# Designing a nanobody against a Sel1 repeat protein

Our target is a Sel1 repeat family protein from an unclassified Thiomonas.

Target sequence: MYSNGDGVPQDYAQAVSWLSKAVNQSFAPAEDALGTMYAKGLGVPQDDVIAYELYNISATNASPQHNYAAANREKLGAQMTQRQLAEGQSLTRRMLNMGILNAIKSMR

Starting nanobody, numbered sequentially along the chain: EVQLVESGGGLVQAGGSLRLSCVASGIDLEYIVVAWYRQPPGNERDWVATIFGSKIKYADSVKGRFTVSRDNAKNTLYLQMNSLEPEDTATYYCWDLNHDIWGQGTLVTVSS

Backbone model:
């Protein structure tokens, strides 16, 4: 019940909701935390491409001394395929055009 | 290595108060999203409160009775629990949402 991607309690969905609001305001720790929720499927369907791009955005917004997202991005990227990484670059373009949360919703 | 260690639990009478601590190492609490959760005996974990940046959100069941604070110099998150009720009996956990790391928990027992 503490395992990644398993039947996580319903309250993780509420955490996703709160984090999503903070992401709209470009808050780096929230972008990083939401990335982790996608990487592990906590309250959302697991998706490494979305997680990677959230980490990438967070790493751009974070201070250099406390850039936890950059480390998370490196760990995740090391286990992703080249096609997934290319999908991430396309997702970045959509995020710039329509906003982070709208781009994520469009991938359904 | 990121670690979270909760302390301050114990037995308290209904109407009483306790302050829980969550000491972090390996990360700086100021730059992550941290939450308090609790697990009543025989039940699933319930959300209590979340702090991110200067924002704090509380579950309705604890709003007005529980207060979250963070001491950055001690890298410690606090949960001040007032007006405790028997239904507040649970093991309390802090959770680093950014790394998906949980503490081991501290037991709070509220007697009637």
């Amino acid at each position: 019940m503490y395992s990644n991607g398993d039947g996580v309690p319903q309250d993780y969905a509420q955490a996703v909701s709160w984090l999503s609001k903070a992401v709209n305001q470009s808050f780096a720790p929230a972008e990083d935390a939401l990335g982790t929720m996608y990487a592990k499927g906590l309250g959302v369907p697991q998706d490494d491409v979305i997680a990677y791009e959230l980490y990438n955005i967070s790493a751009t917004n974070a201070s250099p001394q406390h850039n936890y997202a950059a480390a998370n991005r490196e760990k995740l990227g090391a286990q992703m395929t080249q096609r997934q990484l290319a999908e991430g670059q396309s997702l970045t373009r959509r995020m710039l055009n329509m906003g982070i949360l709208n781009a994520i919703k469009s991938m359904r | 290595e990121v670690q979270l260690v909760e302390s301050g639990g114990g037995l308290v009478q209904a109407g009483g108060s306790l302050r829980l601590s969550c000491v972090a190492s390996g990360i700086d609490l100021e730059y992550i999203v941290v939450a308090w959760y609790r697990q009543p005996p025989g039940n699933e974990r319930d959300w209590v409160a979340t702090i991110f940046g200067s924002k704090i959100k509380y579950a309705d069941s604890v709003k007005g009775r529980f207060t979250v604070s963070r001491d950055n110099a001690k890298n410690t998150l606090y949960l001040q629990m007032n007006s405790l009720e028997p239904e507040d009996t649970a093991t309390y956990y802090c959770w680093d949402l950014n790394h998906d790391i949980w503490g081991q928990g501290t037991l709070v027992t509220v007697s009637s």

Every structure and effect on binding here is a computational prediction, not a measurement.

## 1. D28S and W95I

The binder's D28, in CDR1, hydrogen-bonds to target H66, while W95, in CDR3, rests against target Y12 and L42. In our computational screen, this pair is predicted to weaken binding. Serine loses H66, isoleucine finds no steady partner, and binder D100's salt bridge to target K40 disappears. Both smaller side chains probably fall short.

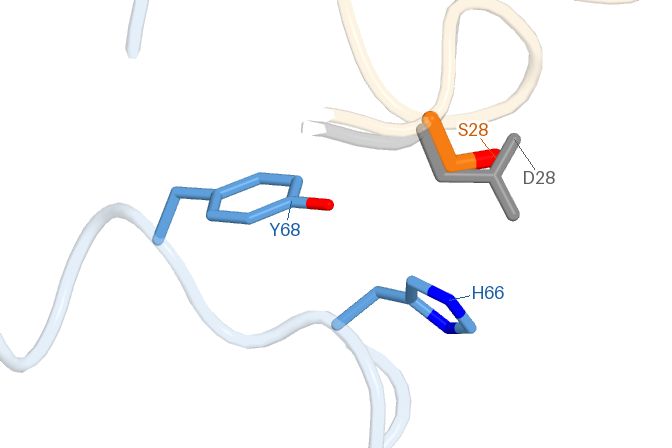
D28S beside target H66 and Y68, with the old side chain gray, the new one orange and the target blue. Each close-up shows one of several predicted models, with close polar atoms joined by dashes; the description keeps to bonds found in a majority of the models.

## 2. D28V and D100E

Next we pair a substitution at D28 with one at D100, the CDR3 partner of target K40. Introduced into the binder, they give a predicted affinity that is compromised. Glutamate keeps the salt bridge, but valine cannot hydrogen-bond to target H66, which may contribute.

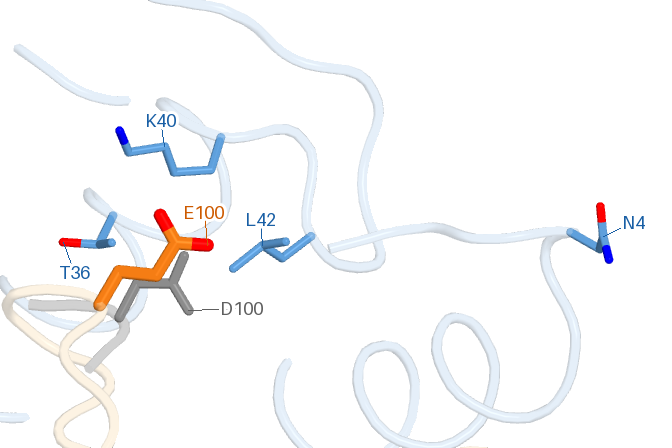
D100E with target N4, T36, K40 and L42.

## 3. Y31L and K55N

Binder Y31, in CDR1, leans on target H66, and K55, in CDR2, hydrogen-bonds to target Q25. This variant's modelled grip is far looser than before. It has no reliable placement, so contacts cannot tell us why.

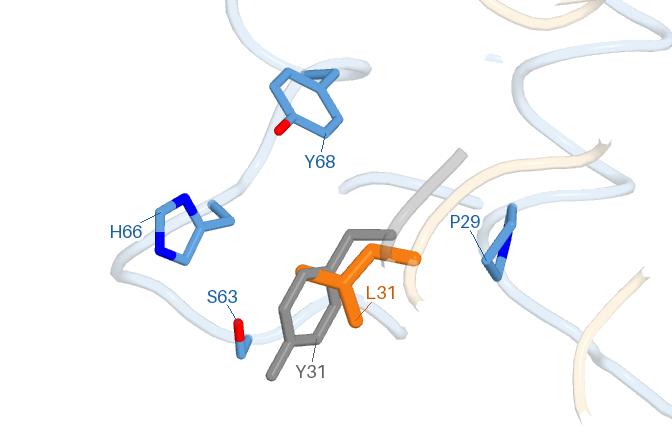
Y31L with target P29, S63, H66 and Y68.

## 4. Y31L and N98D

Here Y31L accompanies a substitution at CDR3's N98, which hydrogen-bonds to target P29, D32, T36 and N72. Our screen predicts much weaker binding, with no dependable arrangement. Aspartate could repel target D32, although Y31L is shared with the previous candidate and may itself be costly.

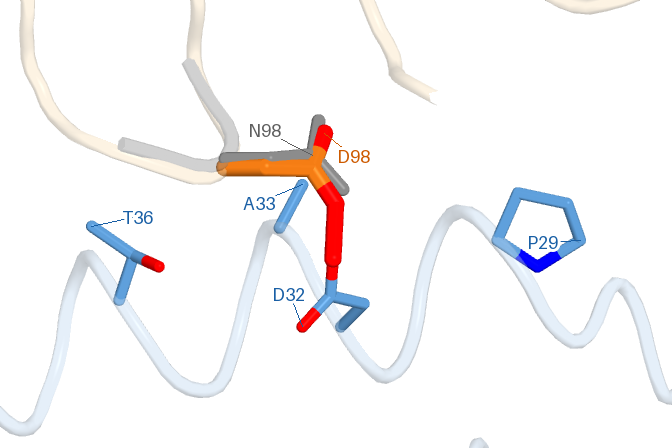
N98D with target P29, D32, A33 and T36.

## 5. V33D and D100V

Binder V33, in CDR1, nestles against target L19, P29 and A33, while D100 pairs with target K40. With both substitutions, predicted affinity falls. The nanobody docks differently, its aspartate touching only target P29 and its valine meeting T36 and M37. Putting charge on a nonpolar patch while removing a salt bridge is probably unfavorable.

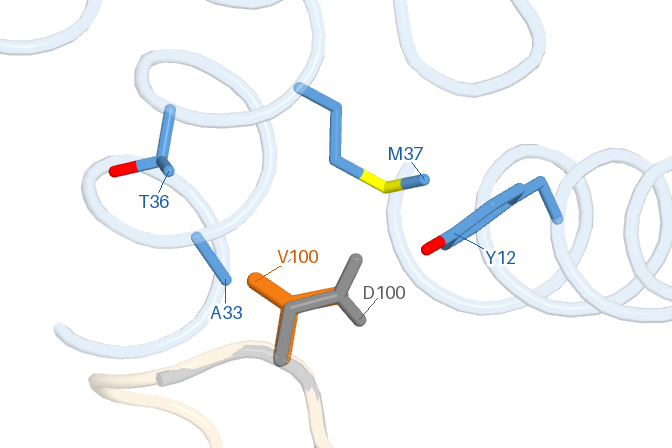
D100V with target Y12, A33, T36 and M37, the old binder overlaid on the new pose.

## 6. V33L and H99R

We again replace V33 on that nonpolar patch, along with CDR3's H99, which lies against target Y68. The computed grip is much looser, and the complex is unresolved. Longer side chains might crowd the interface, but we have no contacts to check.

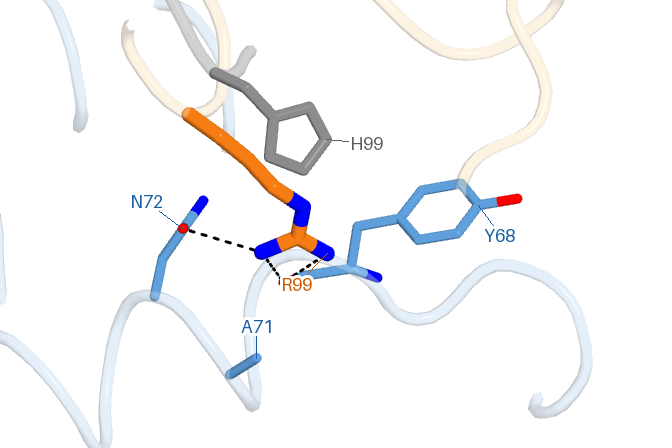
H99R with target Y68, A71 and N72.

## 7. D28Y and I51L

Binder D28 hydrogen-bonds to target H66, whereas I51, in CDR2, has no steady partner. Our screen predicts stronger binding, and this becomes the parent sequence. Tyrosine gives up that bond but lies against H66, while leucine stays unengaged. Binder L97 gains target A33 and M37, though F52 loses target A22 and F27. Ring-to-ring contact may help, but neither substitution is isolated.

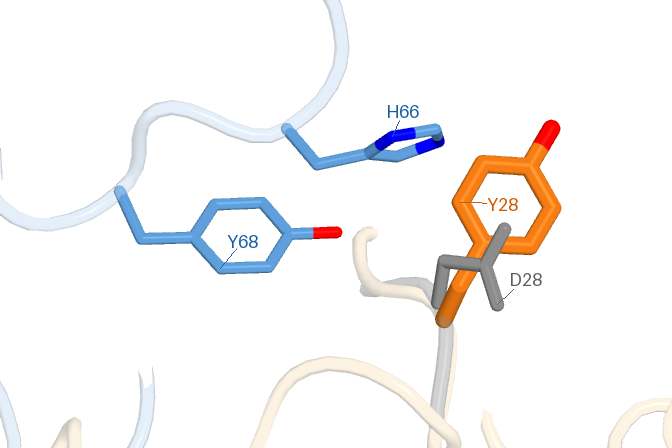
D28Y with target H66 and Y68.

## 8. Y28D and H99G

Now we replace the binder's Y28 and H99, which rest on target H66 and Y68 respectively. The expected affinity is compromised. Aspartate restores the hydrogen bond, but glycine only grazes target K40, and the nanobody shifts, pulling L97 off target A33 and M37. That bond apparently cannot make up for losing both rings.

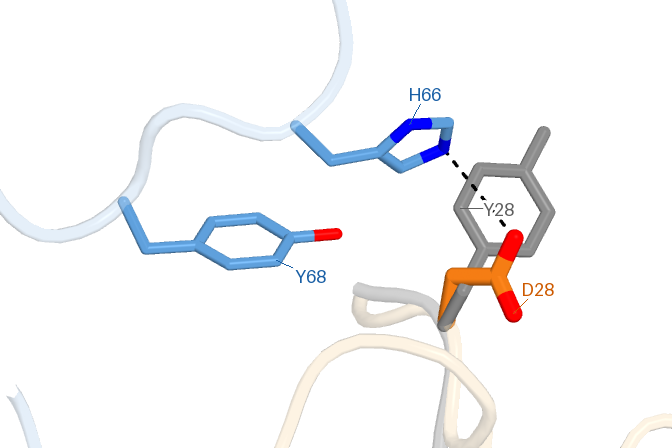
Y28D with target H66 and Y68.

## 9. W95M and N98Y

In CDR3, W95 covers target Y12 and L42, and N98 hydrogen-bonds to target P29, D32 and T36. The variant's predicted grip is far looser, with no trustworthy docking. Tyrosine may be too bulky for asparagine's place, and methionine lacks tryptophan's broad face.

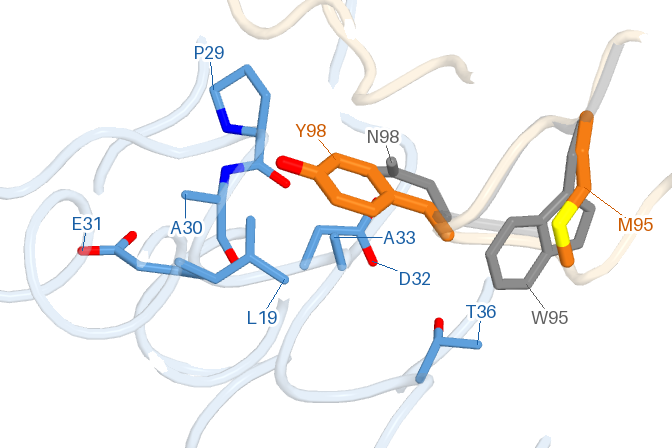
N98Y and W95M near target P29, D32, A33 and T36, the variant overlaid on the earlier design's pose.

## 10. V33S and F52E

In this parent sequence, V33 touches target A33, and CDR2's F52 touches target W18. Our screen predicts a large loss of binding and finds no convincing orientation. Polar replacements plausibly suit these nonpolar partners poorly.

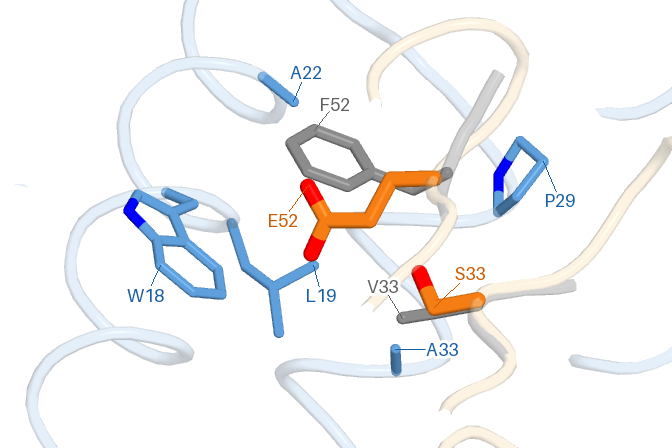
F52E and V33S near target W18, L19, A22, P29 and A33, the variant overlaid on the earlier design's pose.

## 11. T50I and L97I

Binder T50, in CDR2, meets target W18, while L97, in CDR3, meets target A33 and M37. Together the substitutions greatly improve predicted affinity, giving us a new parent sequence. I50 reaches target A15 as well as W18, and I97 keeps leucine's partners. Binder V33 adds target P29 and A30, and framework Y37 hydrogen-bonds to target D11's backbone. The likely gain is a snugger nonpolar fit against the helices, which we credit to the pair.

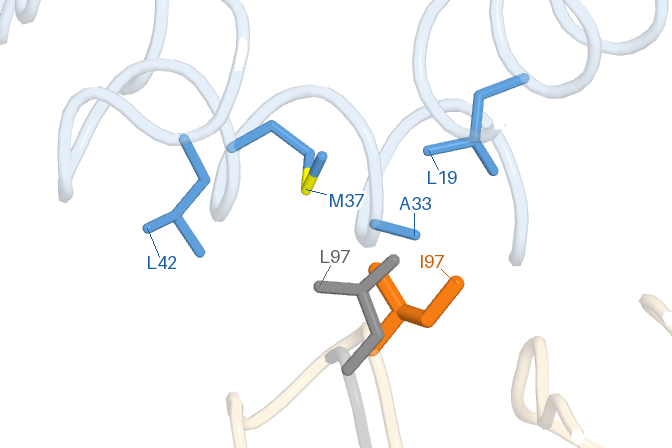
L97I with target L19, A33, M37 and L42.

## 12. I50G and N98I

Binder I50 covers target A15 and W18, while N98 holds its hydrogen bonds around target D32. This candidate's modelled grip is much looser. It binds in another orientation, with glycine unengaged and isoleucine against target A33, T36 and M37. Those contacts seem a poor exchange for the lost bonds and nonpolar cover.

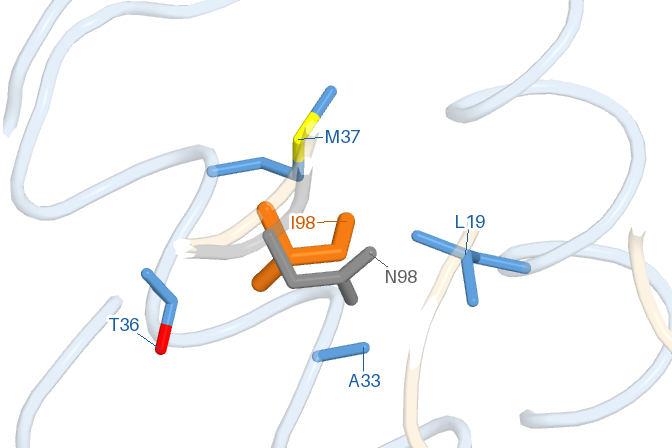
N98I with target L19, A33, T36 and M37, the old binder overlaid on the new pose.

## 13. Y28H and Y31Q

Both CDR1 tyrosines now contact target H66 and Y68. In our screen, replacing them is predicted to weaken binding. Both partners remain, and histidine even hydrogen-bonds to H66, though binder N98 loses its bond to target N72. The contacts explain little; perhaps tyrosine's larger surface matters.

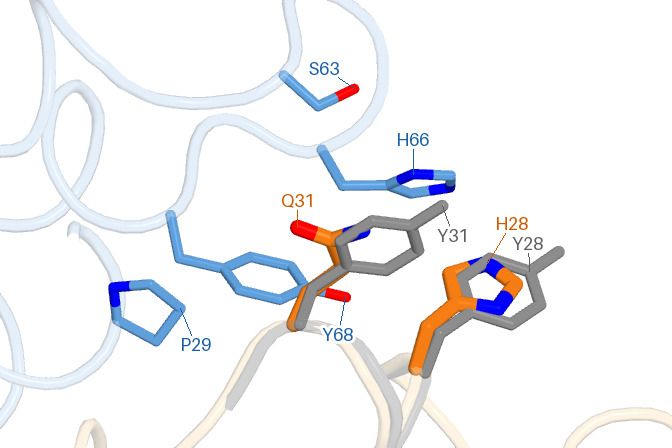
Y31Q and Y28H with target P29, S63, H66 and Y68.

## 14. W95S and N98F

Binder W95 now sits against target Y12 and M37, and N98 still bonds around target D32. With these substitutions, computed affinity drops sharply and the placement is uncertain. Serine probably leaves a gap, while phenylalanine cannot make asparagine's side-chain hydrogen bonds.

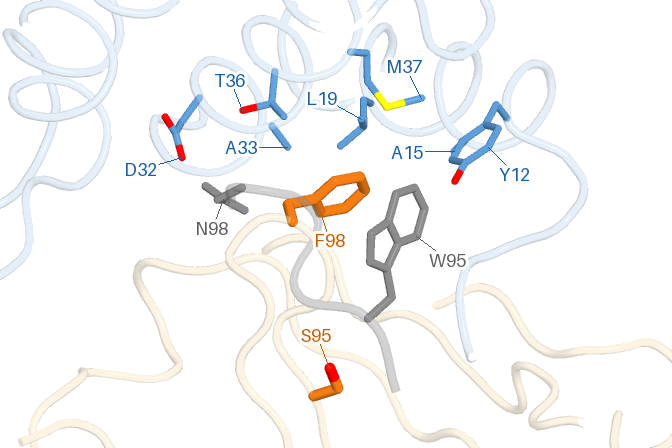
N98F and W95S with target Y12, A15, L19, D32, A33, T36 and M37.

## 15. I27L and F52G

Binder I27, in CDR1, touches target Y68, and F52 lies against target A22 and F27. The predicted grip is tighter than before, so this becomes the parent sequence. Leucine keeps Y68, while glycine merely brushes target W18 and F27. Binder V33 gains W18 as framework W47 loses it, and binder K57 nears the like-charged target K21. Removing the ring may let the nanobody resettle, but the contacts offer no clear explanation.

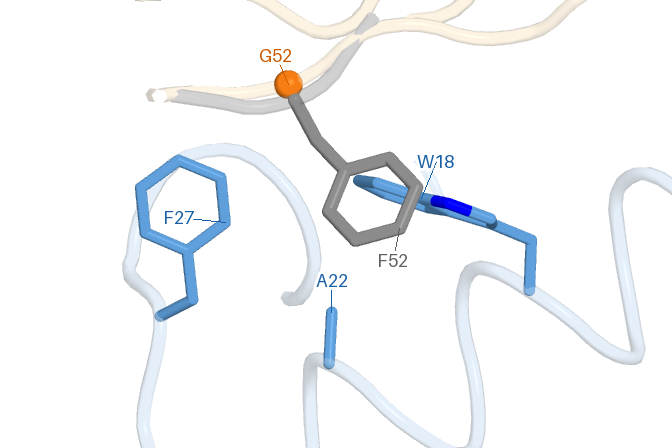
F52G with target W18, A22 and F27.

## 16. L51S and D100N

Binder L51 only skims target W18, whereas D100 touches target L42 and salt-bridges to K40. Our screen predicts weaker binding. Serine remains marginal, and neutral asparagine makes only faint contact with target T36, K40 and L42. The missing charge pair is the likelier cause.

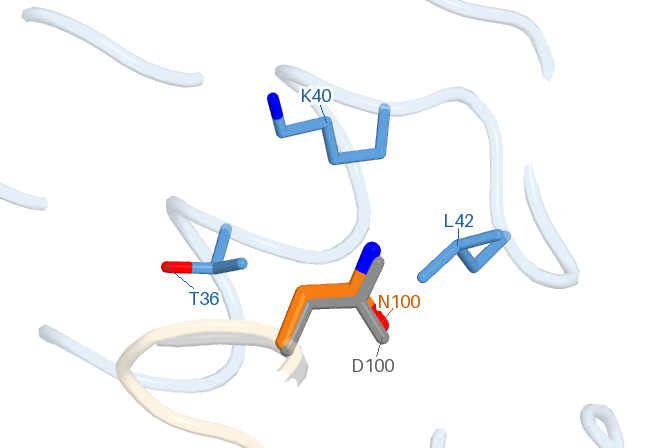
D100N with target T36, K40 and L42.

## 17. I97V and H99V

In CDR3, I97 spans target A33 and M37, and H99 rests on target Y68. Introducing the two valines lowers the expected affinity. V97 no longer reaches M37, and both V99 and binder Y31 lose Y68. The shorter side chains probably leave these surfaces undercovered.

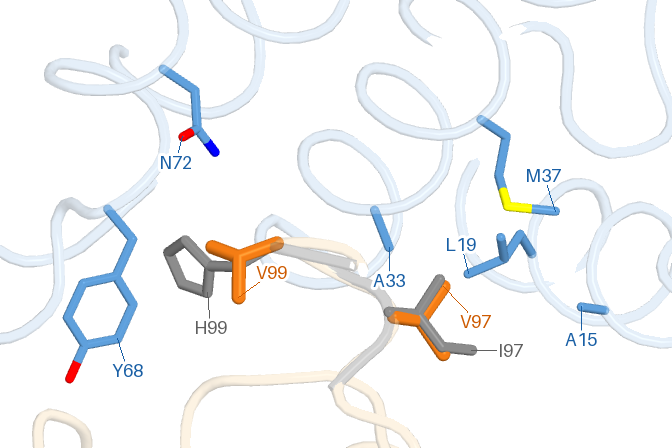
I97V and H99V with target A15, L19, A33, M37, Y68 and N72.

## What this target wants

Our best design is candidate 15, carrying I27L, D28Y, T50I, I51L, F52G and L97I. It has a confidently modelled interface and is predicted to bind far better than the start.

Final sequence: EVQLVESGGGLVQAGGSLRLSCVASGLYLEYIVVAWYRQPPGNERDWVAILGGSKIKYADSVKGRFTVSRDNAKNTLYLQMNSLEPEDTATYYCWDINHDIWGQGTLVTVSS

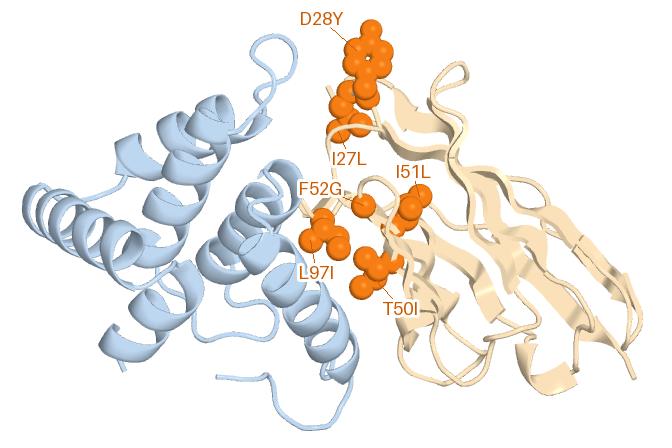
The final complex, with the target pale blue, the binder pale orange and side chains that differ from the start as orange spheres.

Because substitutions come in pairs, each position's preference is an inference. The predictions favor nonpolar cover of the target's helices: binder I50 on A15 and W18, V33 on the patch around L19 and P29, I97 on A33 and M37, and the large ring of W95 on Y12 and M37. Around target H66 and Y68, they favor the rings of binder Y28, Y31 and H99, with L27 and I32 alongside.

They also favor keeping two polar anchors: binder N98, hydrogen-bonded around target D32, and the negative charge of D100, facing target K40. Position 52 can do without a ring.

The predictions argue against replacing binder N98, neutralizing D100, shrinking W95, I50 or I97, or making position 33 polar or larger.